Side-chain substitutions in a minibinder against a Serratia fimbrial protein

The target is the fimbrial-type adhesion domain-containing protein from Serratia.

Target sequence: MKVKNLFAVLFLTTFAFSSAAMAEGSGRMTVSGSIIKTQTSCAIAPESIDQTVTLGQVADAALLENNGSGKSVPQHFNIRLEDCEVSGGNSVTVTFVGVEGKEGRLGITGTASGASVALADGSGNVLELGKPSKSISLQNGNNTLPFTVYLQGDGVPGNIQAGDYQAAAGFMLNFQ

Starting binder sequence: MKLRAKVRVFPSISGDPDKVLIIYLYDDGQFAAVEAPAEEADRVIERYRDNPPEDADKGNVGYLEISSN

Predicted complex (target, then binder):
Amino acid sequence: MKVKNLFAVLFLTTFAFSSAAMAEGSGRMTVSGSIIKTQTSCAIAPESIDQTVTLGQVADAALLENNGSGKSVPQHFNIRLEDCEVSGGNSVTVTFVGVEGKEGRLGITGTASGASVALADGSGNVLELGKPSKSISLQNGNNTLPFTVYLQGDGVPGNIQAGDYQAAAGFMLNFQ
Amino acid sequence: MKLRAKVRVFPSISGDPDKVLIIYLYDDGQFAAVEAPAEEADRVIERYRDNPPEDADKGNVGYLEISSN
Repeated sequence: MKVKNLFAVLFLTTFAFSSAAMAEGSGRMTVSGSIIKTQTSCAIAPESIDQTVTLGQVADAALLENNGSGKSVPQHFNIRLEDCEVSGGNSVTVTFVGVEGKEGRLGITGTASGASVALADGSGNVLELGKPSKSISLQNGNNTLPFTVYLQGDGVPGNIQAGDYQAAAGFMLNFQ
Repeated sequence: MKLRAKVRVFPSISGDPDKVLIIYLYDDGQFAAVEAPAEEADRVIERYRDNPPEDADKGNVGYLEISSN
């Protein structure tokens, strides 16, 4: 069934939405910015589509540092892309979405409290939920998009409680 | 024959509090993302849970769990 309300397609048509300025009533179109000459298309490797990162138990002492804004040791994860065909456009951004905790970090559930999950790119830049990453260059074939994840205290030492925790993020790729 | 999807719901990319982003991961590796009004999320989830959209794509979305265990 062809489904007109596919948001994956609508999300891709959001890229084409910039050309919706073409919908001006006179039939004249004002083009601003660059015209995308080619597309880069990749497949997300199966192991990257639905992965789990275990941060382990984090000592409350680590989170209590820096007036309750202390960080756990970062863990690395990757989003691996396969079968990339780079034709003129050769980069990707990644946007993470999820229930917000503190300052654009992921909120946690479970018995632990007073902390949230931070995501960072391969250069250590913290990624805020809902905001695209910096562009990551792609090559033909396989590409690896590196990230780190860690727990960070929310800045209120009295709220920090040890316990189990869980968080989830969706991610979306935008090929440029 | 039908494909089952693992479904996760997230806040809208646009930040609109009245919308949600629904991500489907199907058993054959296909995936889809749909933005829907928050009030209609359950209906939209069930519409595509077993029947991936024709234009489902392998390259655009996924999700990540982070845990203590």

Every structure and binding effect described here is a computational prediction, not a measurement.

The first candidate, I66D, is predicted to loosen the binder's hold on the target. It puts a charge in place of a hydrophobic side chain on the binder's fourth strand. Neither version can be placed reliably on the target, so contacts offer no explanation, and the starting design remains the current lead.

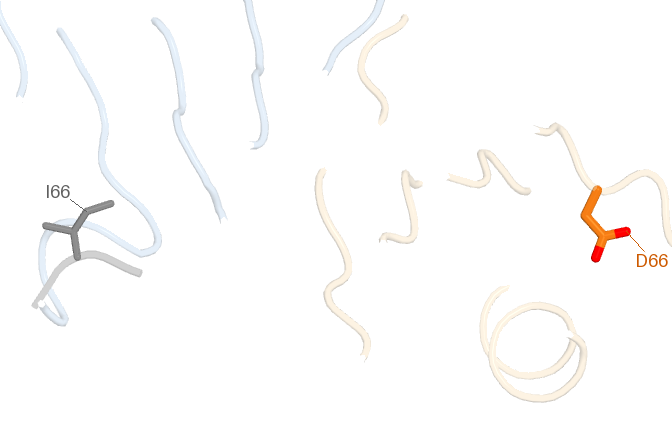
I66D is shown with the old binder laid onto the new pose, the old side chain gray and the new one orange, and no target residue (blue in these close-ups) near enough to draw. Dashes in these pictures mark polar contacts in a single prediction; the text goes by what most predictions agree on, which may be fewer bonds.

For Y63L, on the same strand, the predicted binding outlook is positive. A defined complex appears, in which Leu63 packs against the target's Asp50 and forms backbone hydrogen bonds with Ile49 and Gln51. Since tyrosine offers the same backbone groups, the smaller leucine probably helps by letting the strand settle into place. This candidate becomes the current lead.

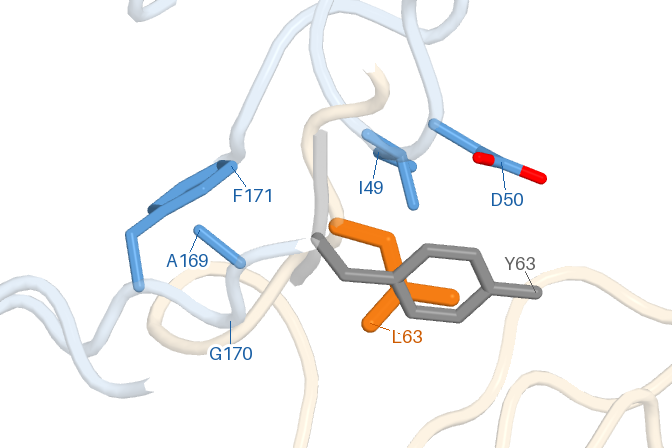
Y63L is shown near target Ile49, Asp50 and Phe171, with the old binder laid onto the new pose.

With A36M/P37D/P53Q in place, the target is predicted to be engaged far less well than by the current lead. In the lead, binder Ala36 and Pro37 on the third strand graze the target around Gly33, while the loop residue Pro53 packs against target Ile35. The candidate has no dependable pose. Added bulk or the loss of the rigid prolines could be responsible.

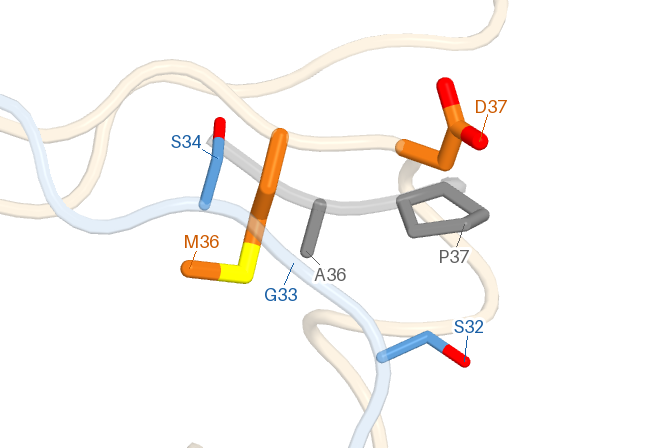
A36M/P37D is shown near target Ser32, Gly33 and Ser34, with the candidate laid onto the earlier pose.

The computed effect of R43F/E65D/I66P/N69Q is unfavorable for binding, and the placement becomes uncertain. The binder's helical Arg43 has no stable contact in the lead, and its Asn69 hydrogen-bonds to target Asp164. Binder Glu65 pairs its backbone with target Gln51 and Val53, while Ile66 pairs with Ala167 and packs against Leu55, Val117 and Val149. Proline lacks the amide hydrogen used in strand pairing, making I66P a plausible but unproven cause.

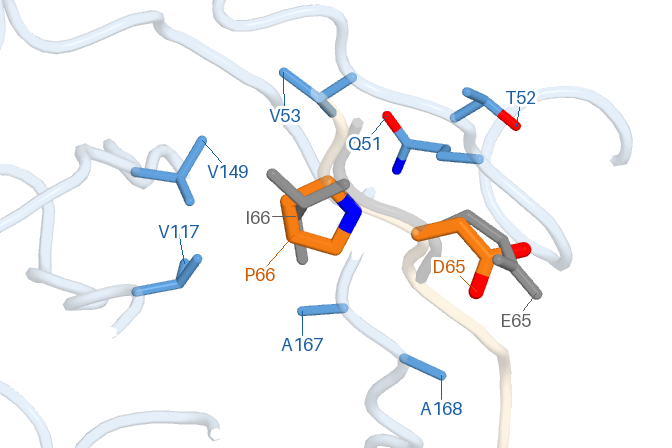
I66P/E65D is shown near target Gln51, Val53, Val117, Val149 and Ala167.

I13L leaves predicted target engagement comparable to that of the current lead. Both isomers pack against the target's Met172 from a binder loop, so the branching of the side chain seems unimportant. The bond from binder Asn69 to target Asp164 disappears without evident cost. The lead is unchanged.

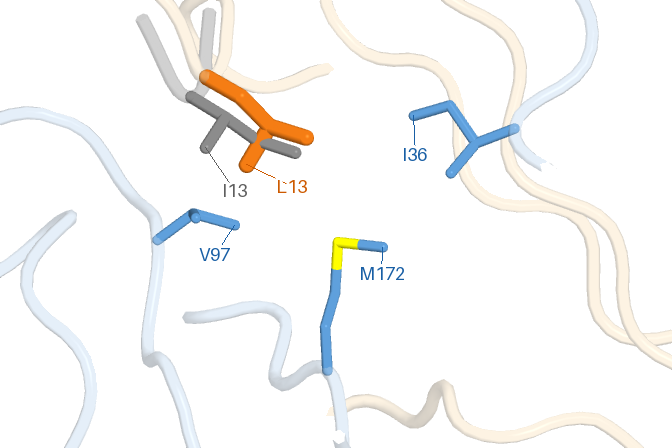
I13L is shown near target Ile36, Val97 and Met172.

The L63K candidate is expected to bind the target more weakly. The pose that places binder Leu63 against target Asp50 is no longer well defined. Although lysine might seem a natural partner for aspartate, this position appears to prefer an uncharged side chain, perhaps because a charge is costly to bury there.

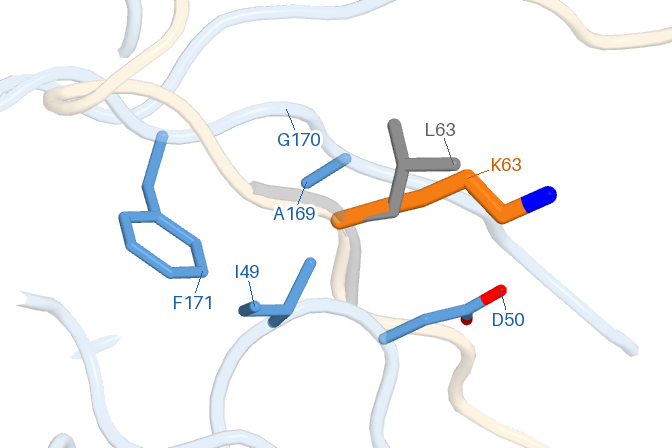
L63K is shown near target Ile49, Asp50 and Phe171.

A36L/I66D makes the binder's predicted hold far looser and leaves no reliable pose. Binder Ala36 only brushes the target, whereas Ile66 rests against its Leu55, Val117 and Val149. A carboxylate is poorly suited to that nonpolar patch, which agrees with the first candidate, although Leu36 may add to the penalty.

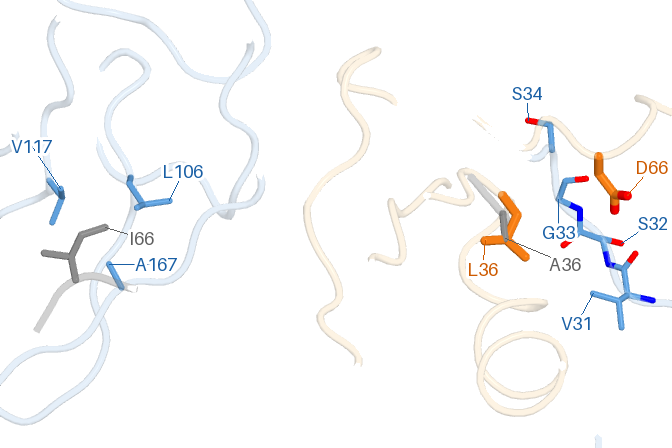
A36L/I66D is shown near target Ser32, Gly33, Leu106 and Val117, with the candidate laid onto the earlier pose.

The predicted binding outlook for I13K/A36V/D57K is neutral. Binder Lys13 only skims target Gly130 and Met172, Val36 has no persistent contact, and Lys57 gives up the hydrogen bond of Asp57 to target Thr40. The pose shifts, bringing binder Leu21 onto Met172 while Leu25 leaves Asp50 and Asn69 leaves Asp164. The new packing may offset the losses, and the lead stays as it is.

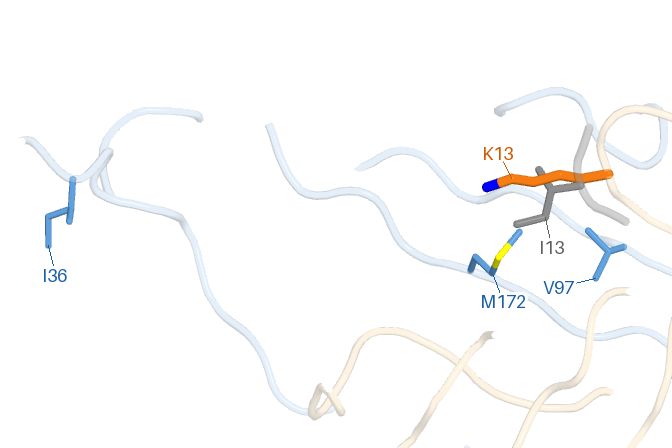
I13K is shown near target Ile36, Val97 and Met172.

With F10W/L21M/Y48F, modelled engagement is poorer than with the current lead, and no clear placement emerges. Phe10, on the binder's first strand, lies across target Val97, Gly98 and the stretch from Ala168 to Gly170. Binder Leu21 also packs on Val97, while Tyr48 grazes Val31 and Ile35. This surface of small residues suits a flat ring, but tryptophan may be too wide; the substitutions cannot be judged separately.

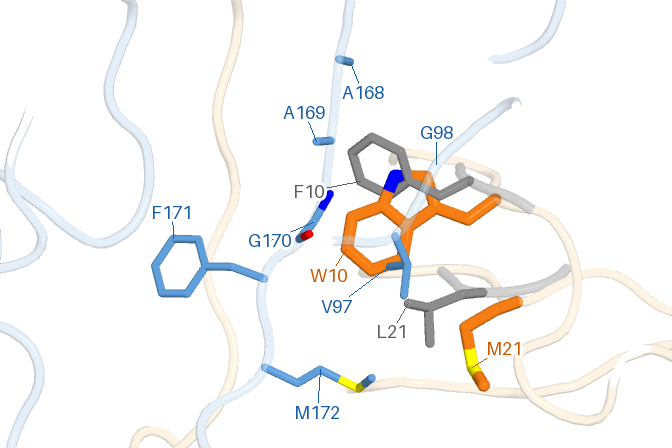
F10W/L21M is shown near target Val97, Gly98 and Ala168 to Met172.

F10Y/V44Y is predicted to be unfavorable for binding, with the pose again unresolved. It adds a hydroxyl to the binder ring lying over target Val97 and Ala168 to Gly170, and enlarges a helix residue that only brushes target Ser32. Together with the preceding candidate, this suggests a preference for phenylalanine at position 10, although neither tests it alone.

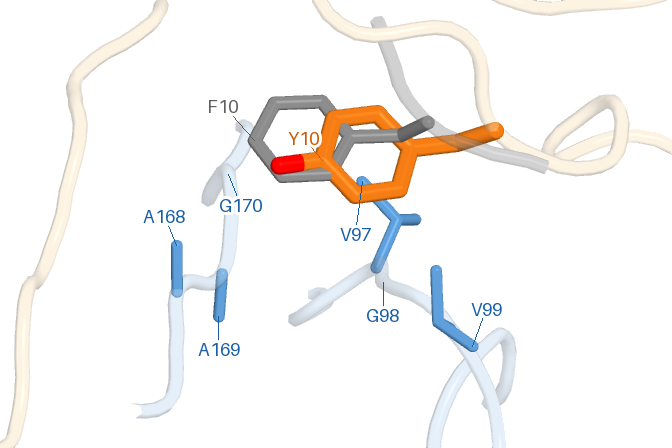
F10Y is shown near target Val97 to Val99 and Ala168 to Gly170.

G59I/N60M/E65Y reduces computed engagement relative to the current lead, and the complex is poorly defined. In the lead, the binder's loop residue Gly59 passes close to target Cys42, Ala43, Ile44, Leu173 and Phe175, where isoleucine may not fit. Binder Asn60 hydrogen-bonds to target Thr38, which methionine cannot do as well, and pairs with the Leu173 backbone. Tyr65 also adds bulk where Glu65 packs on target Thr52, so the cause is ambiguous.

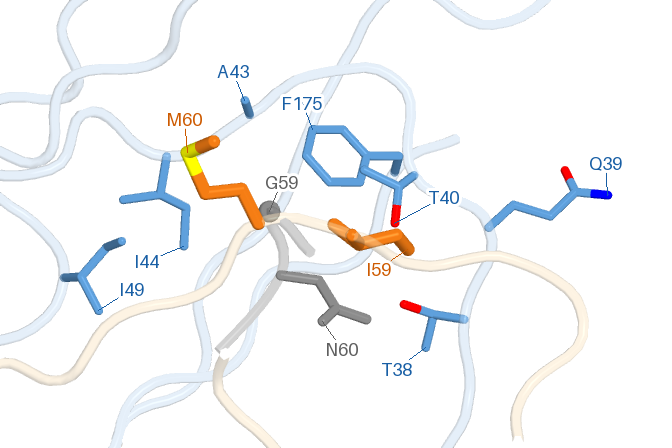
N60M/G59I is shown near target Thr38, Ala43, Ile44 and Phe175, with the candidate laid onto the earlier pose.

The K6L/F31Q/V61Y candidate is predicted to bind far more strongly. On the binder's first strand, Leu6 trades a salt bridge with target Asp50 for a glancing contact. Gln31 packs on target Ile49, where Phe31 had no lasting contact, and Tyr61 takes over from valine against Met172. The pose shifts: binder Asn60 gains packing on Phe175, while Phe10 loses Gly98 and Asn69 loses Asp164. An aromatic ring is a good partner for methionine, but no one substitution can be credited. All three are carried into the new lead.

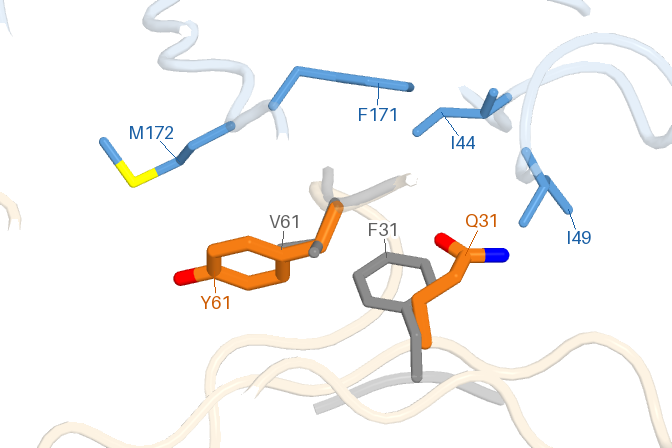
V61Y/F31Q is shown near target Ile44, Ile49, Phe171 and Met172.

L6M/G62A/L63M/E65M loosens the predicted hold. Binder Met6 packs on target Asp50, Ala62 adds packing on Ile49 and Phe171, and Met65 and Phe10 gain packing on Ala168. However, Met63 lacks leucine's contact with Asp50 and its backbone bond to Gln51, and binder Leu64 leaves Phe96. The methyl group at position 62 may crowd the strand pairing, though this is not isolated.

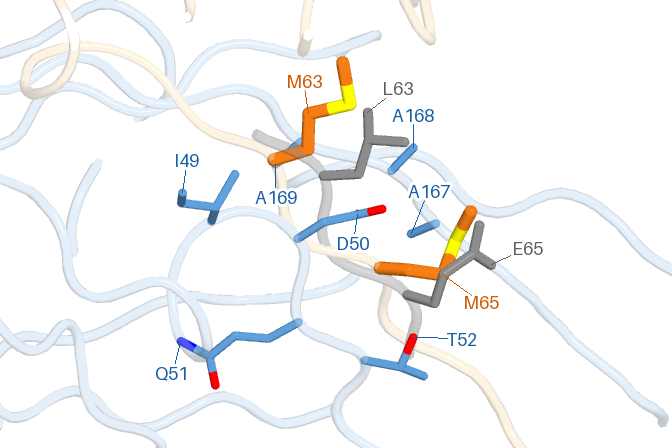
E65M/L63M is shown near target Ile49 to Thr52 and Ala167 to Ala169.

For L6F/I13R, the computed binding outlook is positive. Binder Phe6, like leucine, only grazes target Asp50, and Arg13 keeps the packing on Met172 but loses Val97. Elsewhere, binder Lys58 gains packing on Ala43 and a backbone bond to Ile44, while Gln31 leaves Ile49 and Asn60 leaves Phe175. The local contacts do not explain the gain, which may arise from the new backbone bond. This candidate becomes the current lead.

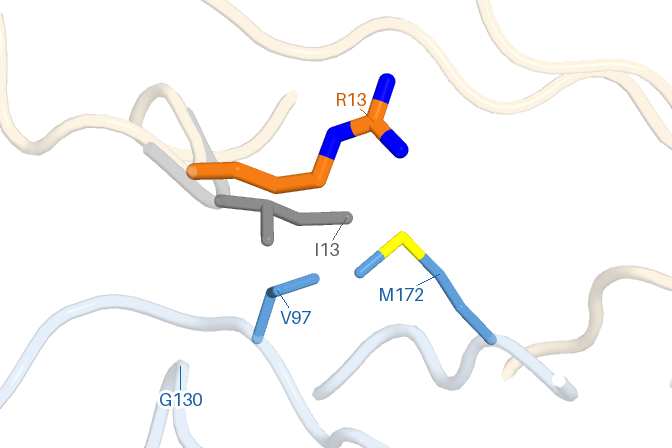
I13R is shown near target Val97, Gly130 and Met172.

With G29F, the target is predicted to be engaged far less well than by the current lead. The new ring on the binder's third strand packs on target Ile49, which glycine only grazed. However, binder Lys58 loses its contacts with Ala43 and Ile44, and Leu64 leaves Phe96. In this sequence, the added bulk seems to unseat other parts of the interface.

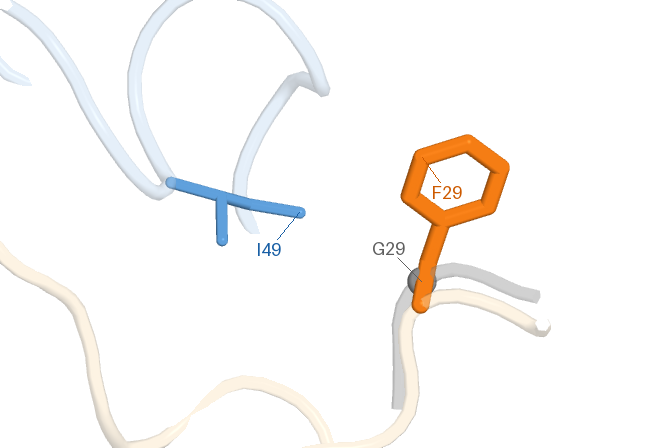
G29F is shown beside target Ile49.

The predicted effect of R13L/Y24F/G29F/L63M is favorable for binding. Binder Leu13 packs on target Val97 as well as Met172, and position 24, on the second strand, has no stable contact before or after. Phe29 now packs on both Pro46 and Ile49, and Lys58 keeps its contacts. Met63 gives up Asp50 but retains backbone bonds to Ile49 and Gln51, while binder Leu64 exchanges Phe96 for Gln51. G29F thus depends on its context, perhaps because flexible methionine makes room for the ring, though this remains untested. All four substitutions are retained.

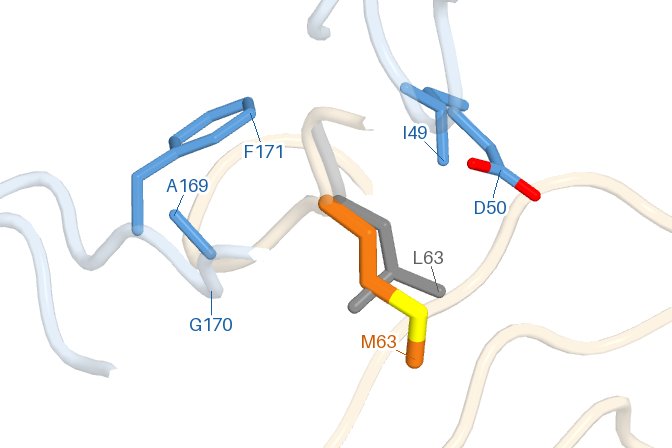
L63M is shown near target Ile49, Asp50 and Phe171.

This last candidate is the best overall, with a confidently modelled interface and far better predicted binding than the starting design. It carries K6F/I13L/Y24F/G29F/F31Q/V61Y/Y63M.

Final binder sequence: MKLRAFVRVFPSLSGDPDKVLIIFLYDDFQQAAVEAPAEEADRVIERYRDNPPEDADKGNYGMLEISSN

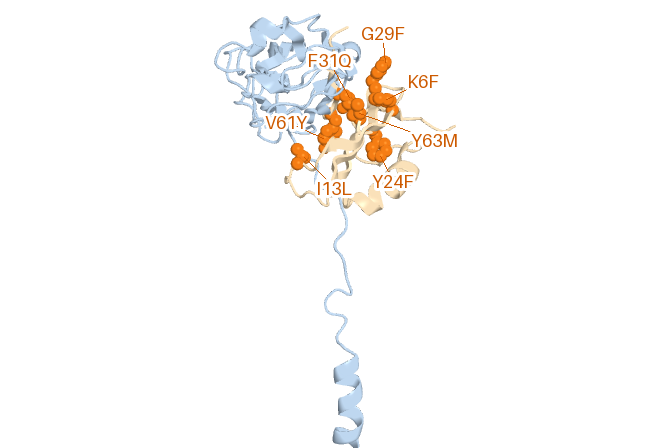
The final complex is shown with the target pale blue, the binder pale orange and the side chains that differ from the start as orange spheres.

The predictions favor a binder whose residues 60 to 68 pair with the target backbone on both sides, along Ile49 to Leu55 and Tyr165 to Leu173, supported by Lys58 at Ile44. Along this segment they favor leucine or methionine at binder position 63 over tyrosine or lysine, and hydrophobic isoleucine at 66 against target Leu55, Val117 and Val149. The best design also keeps glycine at 59 and 62, Leu64 against target Phe77 and Tyr61 against Met172. Beside the strand, Phe10 covers target Val97 and Ala168 to Gly170, while binder position 13 tolerates both aliphatic and long basic side chains.

The predictions argue against aspartate at binder position 66 and, less directly, against proline there or larger rings at position 10. They do not require a salt bridge to target Asp50. Phenylalanine at binder position 29 is favored only alongside other substitutions, and added packing is best avoided wherever it costs backbone hydrogen bonds.